# Editing an antibody against ClpS

The target is the ATP-dependent Clp protease adapter protein ClpS.

Target sequence: MVMVVNTSSPSPGGAAVIEKQSERVRKRSPRYKVLLHNDPVNTMEYVVTTLQQVVPQLSEQDAMAVMLEAHNTGVGLVIVCDLEPAEFYCETLKAKGLTSTLEPES

Starting antibody Fv, numbered sequentially along each chain: VH: EVQLVQSGAEVKKPGSSVKVSCKASGGNFRLSIISWVRQAPGQGLEWMGGIIILLDTTNYAQKFQGRVTITADESTSTAYMELSSLRSEDTAVYYCARPLGSYWALEIWGQGTLVTVSS VL: NFMLTQPHSVSESPGKTVTISCTRSSGSISGYNVYWYQQRPGSAPTTVIYDGTNRPSGVPDRFSGSIDSSSNSASLTISGLKTEDEADYYCQSTDDSFKIYVFGGGTKLTVL

A model of the two together, with the target as the first chain:
């Protein structure tokens, strides 16, 4: 292959090179922190099980550590991932009655 | 229904150790935080220490650091508190307690274990 | 390390209101970090207020908690006092790292 697209007006002779630059930038897309905030309403057991249900790659120990961090410091780091899954996790956590936000990793 | 049932009363000599058990039923023992609180006759409540069971993390009040050891056995759903180098002023009722809905409120209490230290 | 200071005793007549204070000696008192327990003779304590102002299910609404940042204190208020409210009351909080629990010295409430 080649590349992409180009699209409608490729430079003669240089089209393939330009596409490689795009691919490098795309491979380094920014990542997002999914954050859990302190929850004065829900039980520890509900928060731990909900975190694992929404983010199944979290172990039970990870979920408990996130919950305790949120309680003790105000906010706990759930996971760092690409924007699309981060938005899904954040919205799903909110739909289950937890307080969650996103922010860029850096 | 979450319950905590403690071992029976003990009479101990000064200089010895005591190990009190706290068996949980109901709820999820792995997700428990178990605290140990004592109360000398006619006195107030005194927190001794606690354990976050899943993380195997213990914290002790400074007064008891070096004399108290808190452990848990997930296979039997039982927490333990061991107090060494006993003195007469360690005579007290010893409670285990845990949260249920709030993270740090001690909502579920064991029935208490009287430990009497006398010669 | 910090201490929580409560009055040793308070008394009041049935139907009246009593307030029990809990003053923190160092660091700032936080509403999300204050708990109140009732203990009747011969029984284990029970929670009457958690996170500074919230009542567990089954606790009458005549029990209320409050925080006063200017005096670095929390308060338990019991209105419409009943003889069954006669008990010892303890406040409890944690250090800023949530590792160490501290109880107040306790307050004996007498309902005369």
């Amino acid at each position: 292959m080649v590349m992409v697209v180009n699209t409608s007006s490729p430079s003669p002779g240089g089209a393939a090179v330009i596409e490689k630059q795009s691919e490098r930038v795309r491979k380094r897309s920014p990542r997002y922190k999914v954050l859990l905030h302190n929850d004065p309403v829900n039980t520890m057991e509900y928060v731990v099980t909900t975190l694992q249900q929404v983010v199944p790659q979290l172990s039970e120990q990870d979920a408990m550590a996130v919950m305790l961090e949120a309680h003790n410091t105000g906010v706990g780091l759930v996971i760092v991932c690409d924007l699309e899954p981060a938005e899904f996790y954040c919205e799903t956590l909110k739909a289950k009655g937890l307080t969650s936000t996103l922010e860029p990793e850096s | 229904e979450v319950q905590l049932v403690q071992s029976g009363a003990e009479v101990k000599k000064p200089g010895s150790s005591v190990k009190v058990s706290c068996k949980a039923s109901g709820g999820n023992f792995r997700l428990s935080i178990i605290s140990w609180v004592r109360q000398a006759p006619g006195q107030g409540l005194e927190w001794m220490g606690g354990i976050i069971i899943l993380l195997d993390t213990t914290n002790y009040a400074q007064k008891f650091q070096g004399r108290v050891t808190i452990t848990a056995d997930e296979s039997t759903s039982t927490a333990y508190m061991e107090l060494s180098s006993l003195r007469s002023e360690d005579t007290a009722v010893y409670y285990c307690a845990r949260p249920l809905g709030s993270y740090w409120a001690l909502e579920i209490w064991g029935q208490g274990t009287l430990v009497t230290v006398s010669s | 390390n910090f201490m929580l200071t409560q009055p040793h005793s308070v008394s009041e007549s049935p139907g009246k209101t009593v307030t029990i204070s809990c003053t923190r000696s160092s660091g700032s008192i936080s509403g999300y970090n204050v708990y109140w327990y009732q203990q009747r003779p011969g029984s284990a304590p029970t929670t009457v207020i958690y996170d500074g102002t919230n009542r567990p299910s089954g606790v009458p609404d005549r029990f209320s908690g409050s925080i006063d940042s200017s005096s670095n204190s929390a308060s338990l208020t019991i209105s419409g006092l009943k003889t069954e409210d006669e008990a010892d009351y303890y406040c409890q909080s944690t250090d800023d790292s949530f590792k160490i629990y501290v109880f107040g010295g306790g307050t004996k409430l007498t309902v005369l």

All structures and outcomes here are computed predictions, not measurements.

## 1. What does heavy-chain Tyr103→Phe do?

This edit is expected to make little difference, so the starting design remains the running best. In CDR-H3, Tyr103 rests against ClpS Met44, Met67 and His71. Phenylalanine, which lacks the hydroxyl, keeps only His71. The contacts don't explain why losing the methionines costs so little.

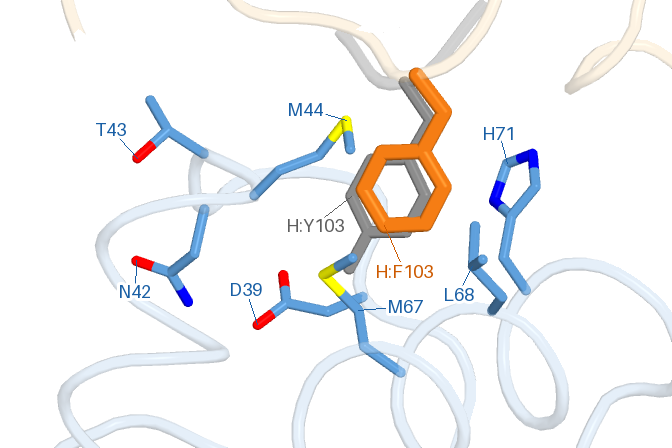
Heavy-chain Tyr103→Phe, with the old side chain in gray, the new one in orange and ClpS residues, including Met44, Met67 and His71, in blue. Dashes in these pictures mark polar contacts in a single prediction; the text counts only contacts that most of the models share.

## 2. How does heavy-chain Leu54→Val fare?

Valine is expected to help, and this variant becomes the running best. Like leucine, it sits against ClpS Glu60, Gln61 and Met64, though a backbone hydrogen bond to Gln61 disappears. Heavy-chain Asn28 now reaches ClpS Glu45, and heavy-chain Ile33 replaces heavy-chain Ile52 against Met64. A shorter nonpolar side chain in CDR-H2 may let the neighboring loops settle more comfortably on this helical surface.

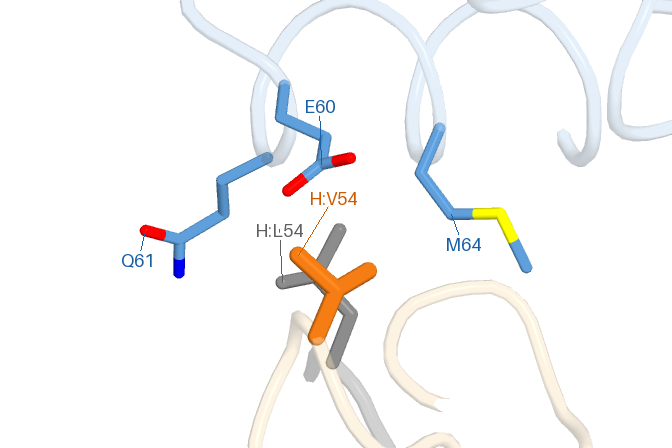
Heavy-chain Leu54→Val beside ClpS Glu60, Gln61 and Met64.

## 3. What comes of light-chain Ser97→His?

No real change is expected, and serine stays. This CDR-L3 residue only grazes ClpS Asn72, and histidine finds no lasting partner. The pose shifts, bringing heavy-chain Ile33 against ClpS Met44 while heavy-chain Trp104 loses a hydrogen bond to Asn72. The gain and loss may roughly cancel.

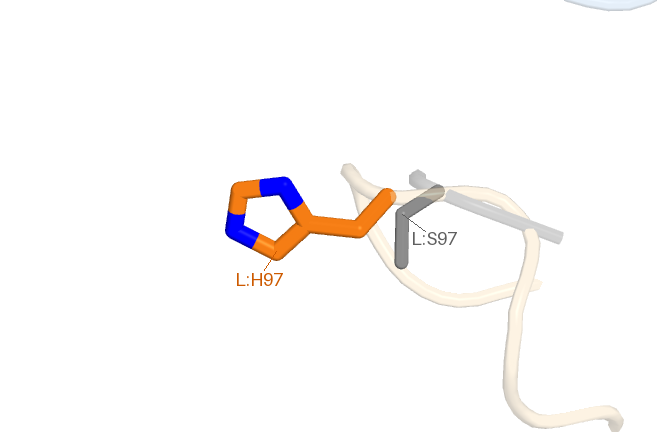
Light-chain Ser97→His, with no ClpS residue close enough to be drawn.

## 4. What happens with heavy-chain Val54→Tyr?

Tyrosine is expected to hurt badly, so the running best keeps valine. Val54 fits against ClpS Glu60, Gln61 and Met64, whereas the variant cannot be placed on the target with confidence. A large aromatic ring probably lacks room so near the helix, although no reliable structure confirms this.

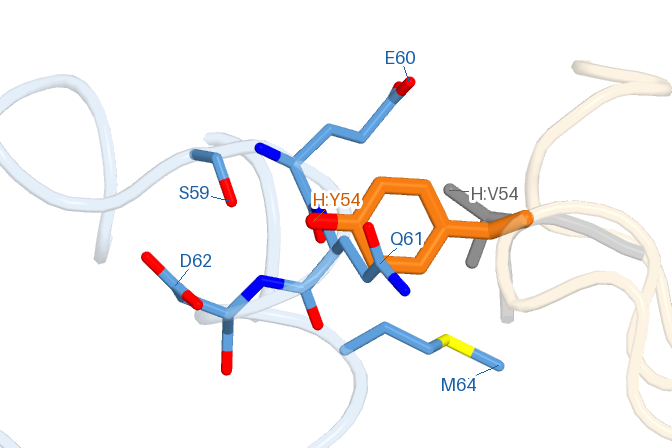
Heavy-chain Val54→Tyr, with the variant laid onto the earlier design's pose near ClpS Glu60, Gln61 and Met64.

## 5. Where does heavy-chain Trp104→Tyr lead?

The edit is expected to help and joins Val54 in the running best. In CDR-H3, tryptophan lies against ClpS Leu68, His71 and Asn72, hydrogen bonding to the latter two. Tyrosine still meets His71 and Asn72 but bonds only to Asn72, and heavy-chain Asn28 slips away from ClpS Glu45.

Those losses cannot explain an improvement. Perhaps the smaller ring fits more easily while still offering both an aromatic face and a polar group.

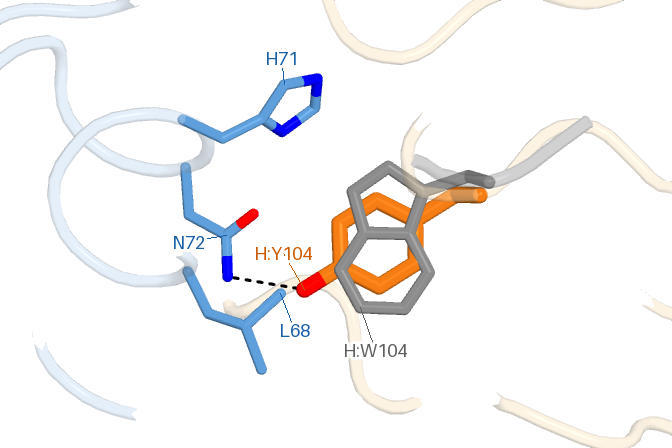
Heavy-chain Trp104→Tyr beside ClpS Leu68, His71 and Asn72.

## 6. What is the effect of heavy-chain Ile33→Trp?

This swap is expected to hurt and is dropped. From CDR-H1, Ile33 makes a hydrophobic contact with ClpS Met64. Tryptophan has no stable hold on the target, and heavy-chain Ile52 also loses ClpS Leu68. The broad, rigid ring seems unable to use the space that suits isoleucine.

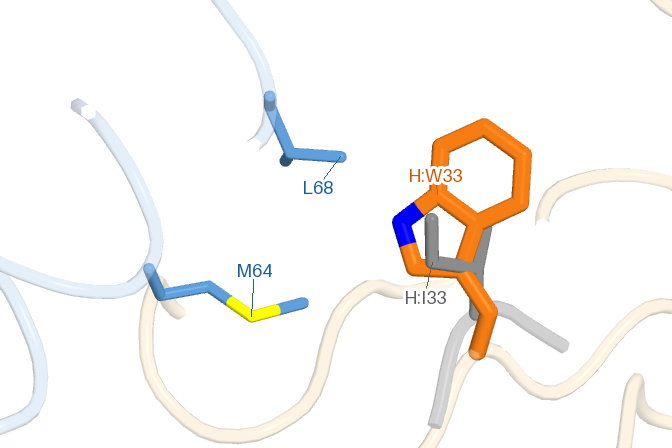
Heavy-chain Ile33→Trp with ClpS Met64 and Leu68.

## 7. How does heavy-chain Tyr104→His compare?

Histidine is expected to hurt, leaving tyrosine in place. It preserves the hydrogen bond to ClpS Asn72 but gives up tyrosine's packing against His71 and Asn72. All three rings tried here make that bond, which suggests that size and fit are what separate them.

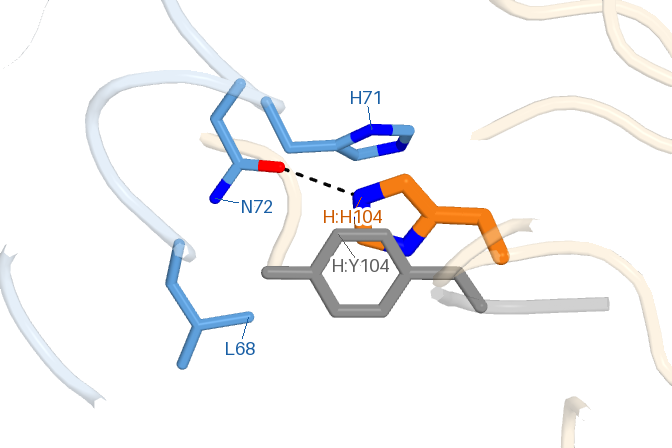
Heavy-chain Tyr104→His near ClpS Leu68, His71 and Asn72.

## 8. What follows from heavy-chain Leu31→Asn?

The edit is expected to hurt, so leucine is retained. In CDR-H1, Leu31 nestles among ClpS Glu45, Val48 and Glu60, and asparagine trades all that packing for a hydrogen bond to Glu60. Even glutamate has a nonpolar stem, and covering these stems and Val48 is probably worth more than a bond that water could also supply.

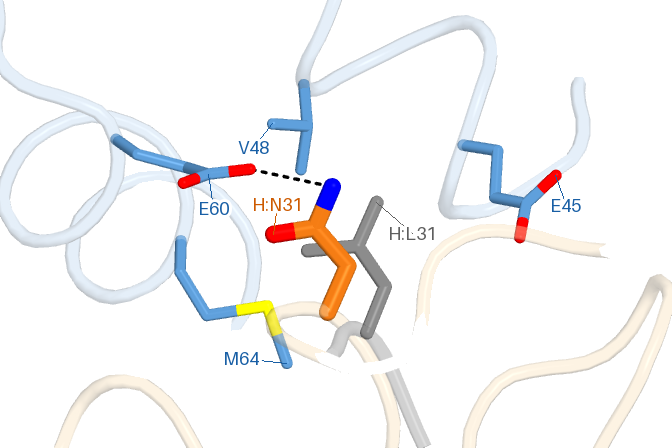
Heavy-chain Leu31→Asn among ClpS Glu45, Val48, Glu60 and Met64.

## 9. What does light-chain Phe98→Thr change?

Threonine is expected to hurt and is not carried forward. The phenylalanine ring extends from CDR-L3 to lean on ClpS Asn72, while threonine makes no consistent contact with the target. It is likely too short to span the gap.

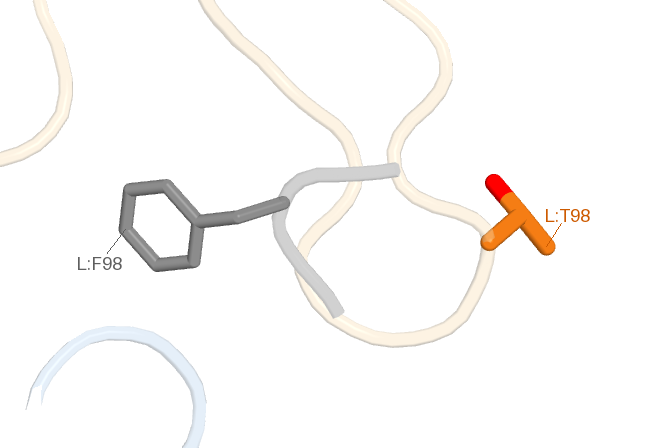
Light-chain Phe98→Thr, with the old binder laid onto the new pose and no ClpS residue near enough to be drawn.

## 10. How does heavy-chain Tyr103→Pro turn out?

Proline is expected to help a great deal, and it enters the running best alongside Val54 and Tyr104. By this stage Tyr103 touches ClpS Met44, Met67, Leu68 and His71, and proline keeps all but Met67. Heavy-chain Asn28 gains packing and a backbone hydrogen bond with ClpS Glu45. Heavy-chain Ile33 picks up Met44, although heavy-chain Ile52 loses Leu68.

Proline's compact ring restricts the backbone, so it may steady CDR-H3 against this largely hydrophobic patch while letting CDR-H1 draw closer.

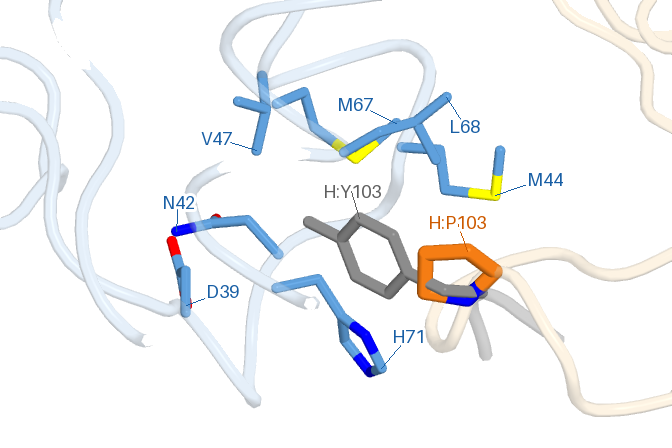
Heavy-chain Tyr103→Pro with ClpS residues including Met44, Met67, Leu68 and His71.

## 11. What about heavy-chain Pro103→Ser?

This edit is expected to hurt severely, and proline stays. Where proline presses on ClpS Met44, Leu68 and His71, serine merely brushes Met44. Backbone hydrogen bonds vanish between heavy-chain Leu100 and Met44 and between heavy-chain Asn28 and ClpS Glu45, and heavy-chain Arg30 stops packing against ClpS Glu60.

New contacts from heavy-chain Ile52 and Tyr104 to Leu68 do not make up the difference. Small size alone seems insufficient, so proline's rigidity, its nonpolar surface or both probably matter.

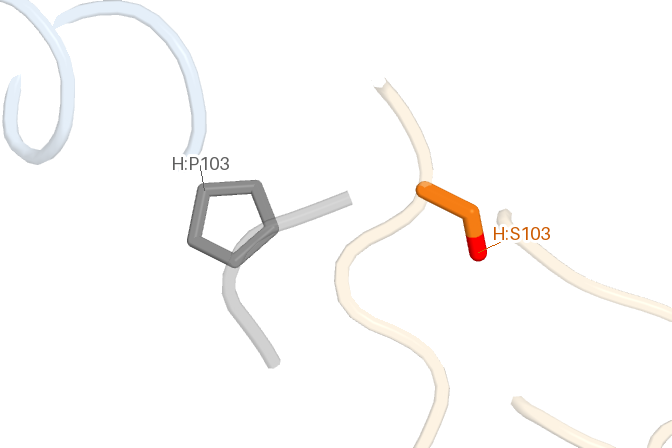
Heavy-chain Pro103→Ser, with the old binder laid onto the new pose and no ClpS residue within drawing range.

## 12. What results from heavy-chain Arg30→Asn?

The edit is expected to neither help nor hurt, so arginine remains. In CDR-H1, Arg30 lies along ClpS Glu60 and forms a salt bridge with it. Asparagine hydrogen bonds to Glu60 instead, as heavy-chain Asn28 now does too, and heavy-chain Pro103 reaches ClpS Met67. These gains may offset the lost charge pair.

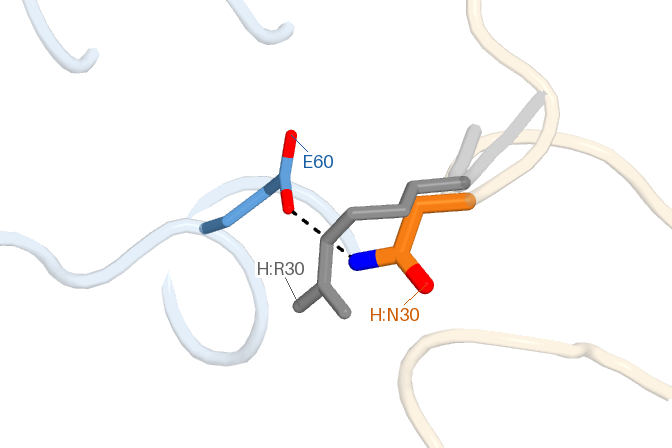
Heavy-chain Arg30→Asn beside ClpS Glu60.

## 13. How does heavy-chain Val54→Gln play out?

Glutamine is expected to hurt and is set aside. It meets ClpS Glu60, Gln61 and Met64 just as valine does, but heavy-chain Arg30 loses its packing against Glu60. Leucine, tyrosine and glutamine all extend farther than valine and all fare worse, which points to a tight space.

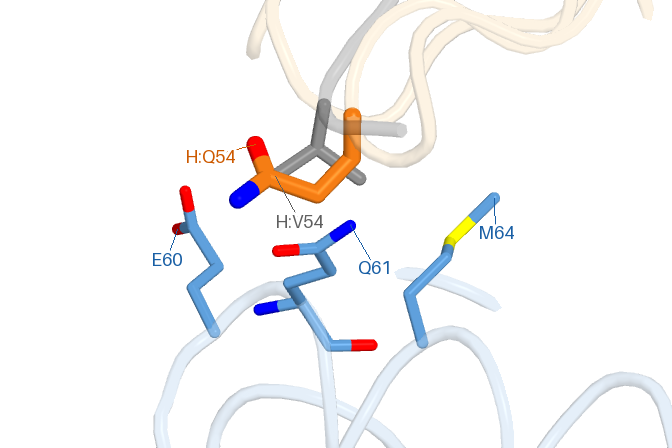
Heavy-chain Val54→Gln against ClpS Glu60, Gln61 and Met64.

## 14. What does heavy-chain Gly101→Asp bring?

Little effect is expected, and the running best keeps glycine. Either residue at this CDR-H3 position only skims ClpS Asn42, Thr43 and Met44, where a loop runs into a helix. The added carboxylate apparently finds neither a partner nor an obstacle.

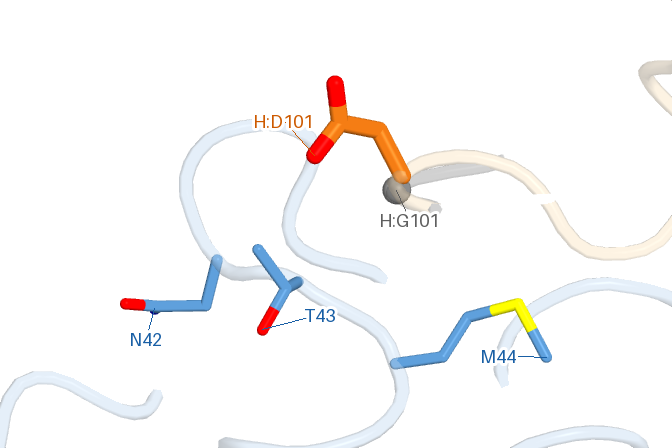
Heavy-chain Gly101→Asp near ClpS Asn42, Thr43 and Met44.

## 15. What happens after light-chain Asp51→Arg?

Reversing this CDR-L2 charge is expected to leave things much as they are, so the edit is not kept. Aspartate is only just within reach of ClpS His71, while the longer arginine rests on Pro40 in a ClpS loop. That contact may be too peripheral to matter.

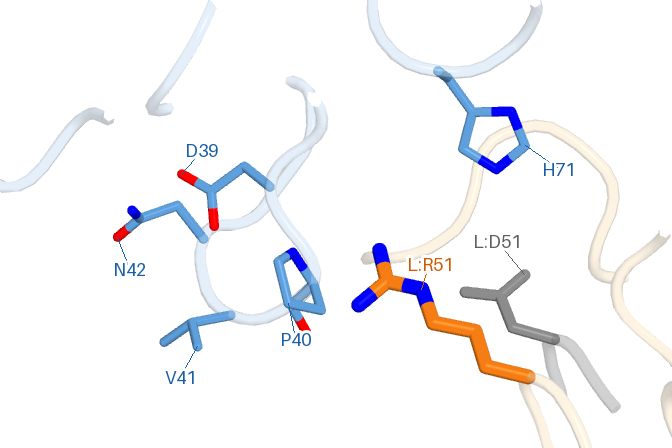
Light-chain Asp51→Arg with ClpS residues including Pro40 and His71.

## 16. How does light-chain Phe98→Ile do?

Isoleucine is expected to hurt, and phenylalanine stays. Both side chains lie against ClpS Asn72, so the contacts alone don't explain the result. Since threonine also falls short, a flat aromatic face may cover the asparagine better than a shorter, branched side chain can.

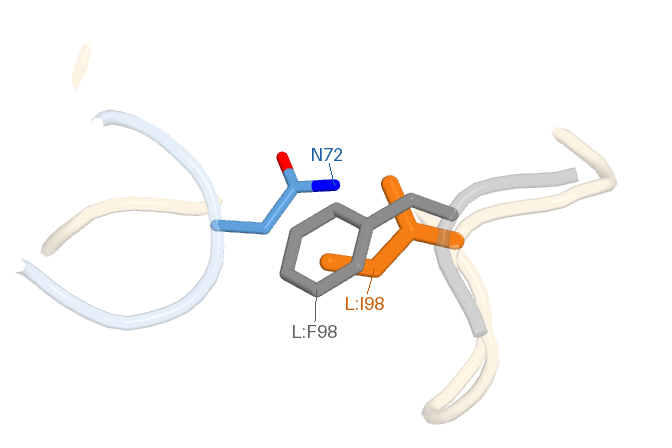
Light-chain Phe98→Ile beside ClpS Asn72.

## The overall best design

The best design is variant 10, which carries heavy-chain Leu54→Val, Tyr103→Pro and Trp104→Tyr. Together these edits are expected to help greatly relative to the start, and the interface is predicted with confidence.

Final sequence: VH: EVQLVQSGAEVKKPGSSVKVSCKASGGNFRLSIISWVRQAPGQGLEWMGGIIIVLDTTNYAQKFQGRVTITADESTSTAYMELSSLRSEDTAVYYCARPLGSPYALEIWGQGTLVTVSS VL: NFMLTQPHSVSESPGKTVTISCTRSSGSISGYNVYWYQQRPGSAPTTVIYDGTNRPSGVPDRFSGSIDSSSNSASLTISGLKTEDEADYYCQSTDDSFKIYVFGGGTKLTVL

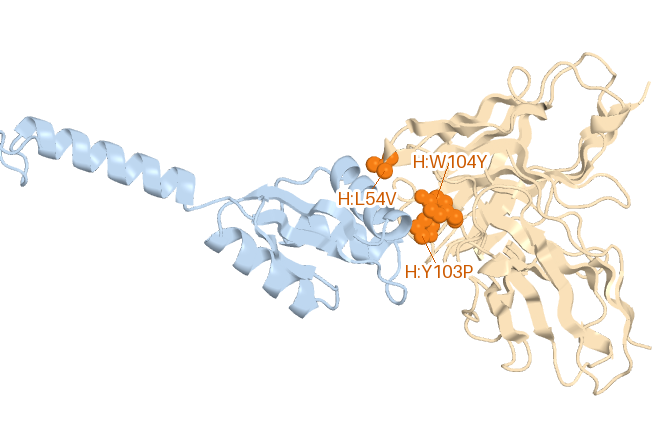
The whole final complex, with ClpS in pale blue, the antibody in pale orange and the side chains that differ from the start as orange spheres.

## What ClpS wants from a binder

The predictions favor a close, largely nonpolar fit between the heavy chain and the ClpS helices. In CDR-H3, that means a compact, rigid proline at 103 against ClpS Met44, Leu68 and His71, and a tyrosine at 104 that both packs and hydrogen bonds at ClpS Asn72. Heavy-chain Pro99 and the backbone of heavy-chain Leu100 also hold Met44, though neither position is varied here.

Elsewhere in the heavy chain, they favor short, branched valine at 54 beside ClpS Glu60, Gln61 and Met64, leucine at 31 over ClpS Val48, and isoleucine at 33 against Met44 and Met64. Heavy-chain position 30 can meet Glu60 with either arginine or asparagine. The light chain does best with an aromatic ring at 98 against Asn72.

The predictions argue against extra bulk at heavy-chain 33 and 54, against smaller polar residues that sacrifice packing at heavy-chain 31, 103 and 104, and against short, branched residues at light-chain 98. The edits at the fringe, at heavy-chain 101 and light-chain 51 and 97, are expected to change little.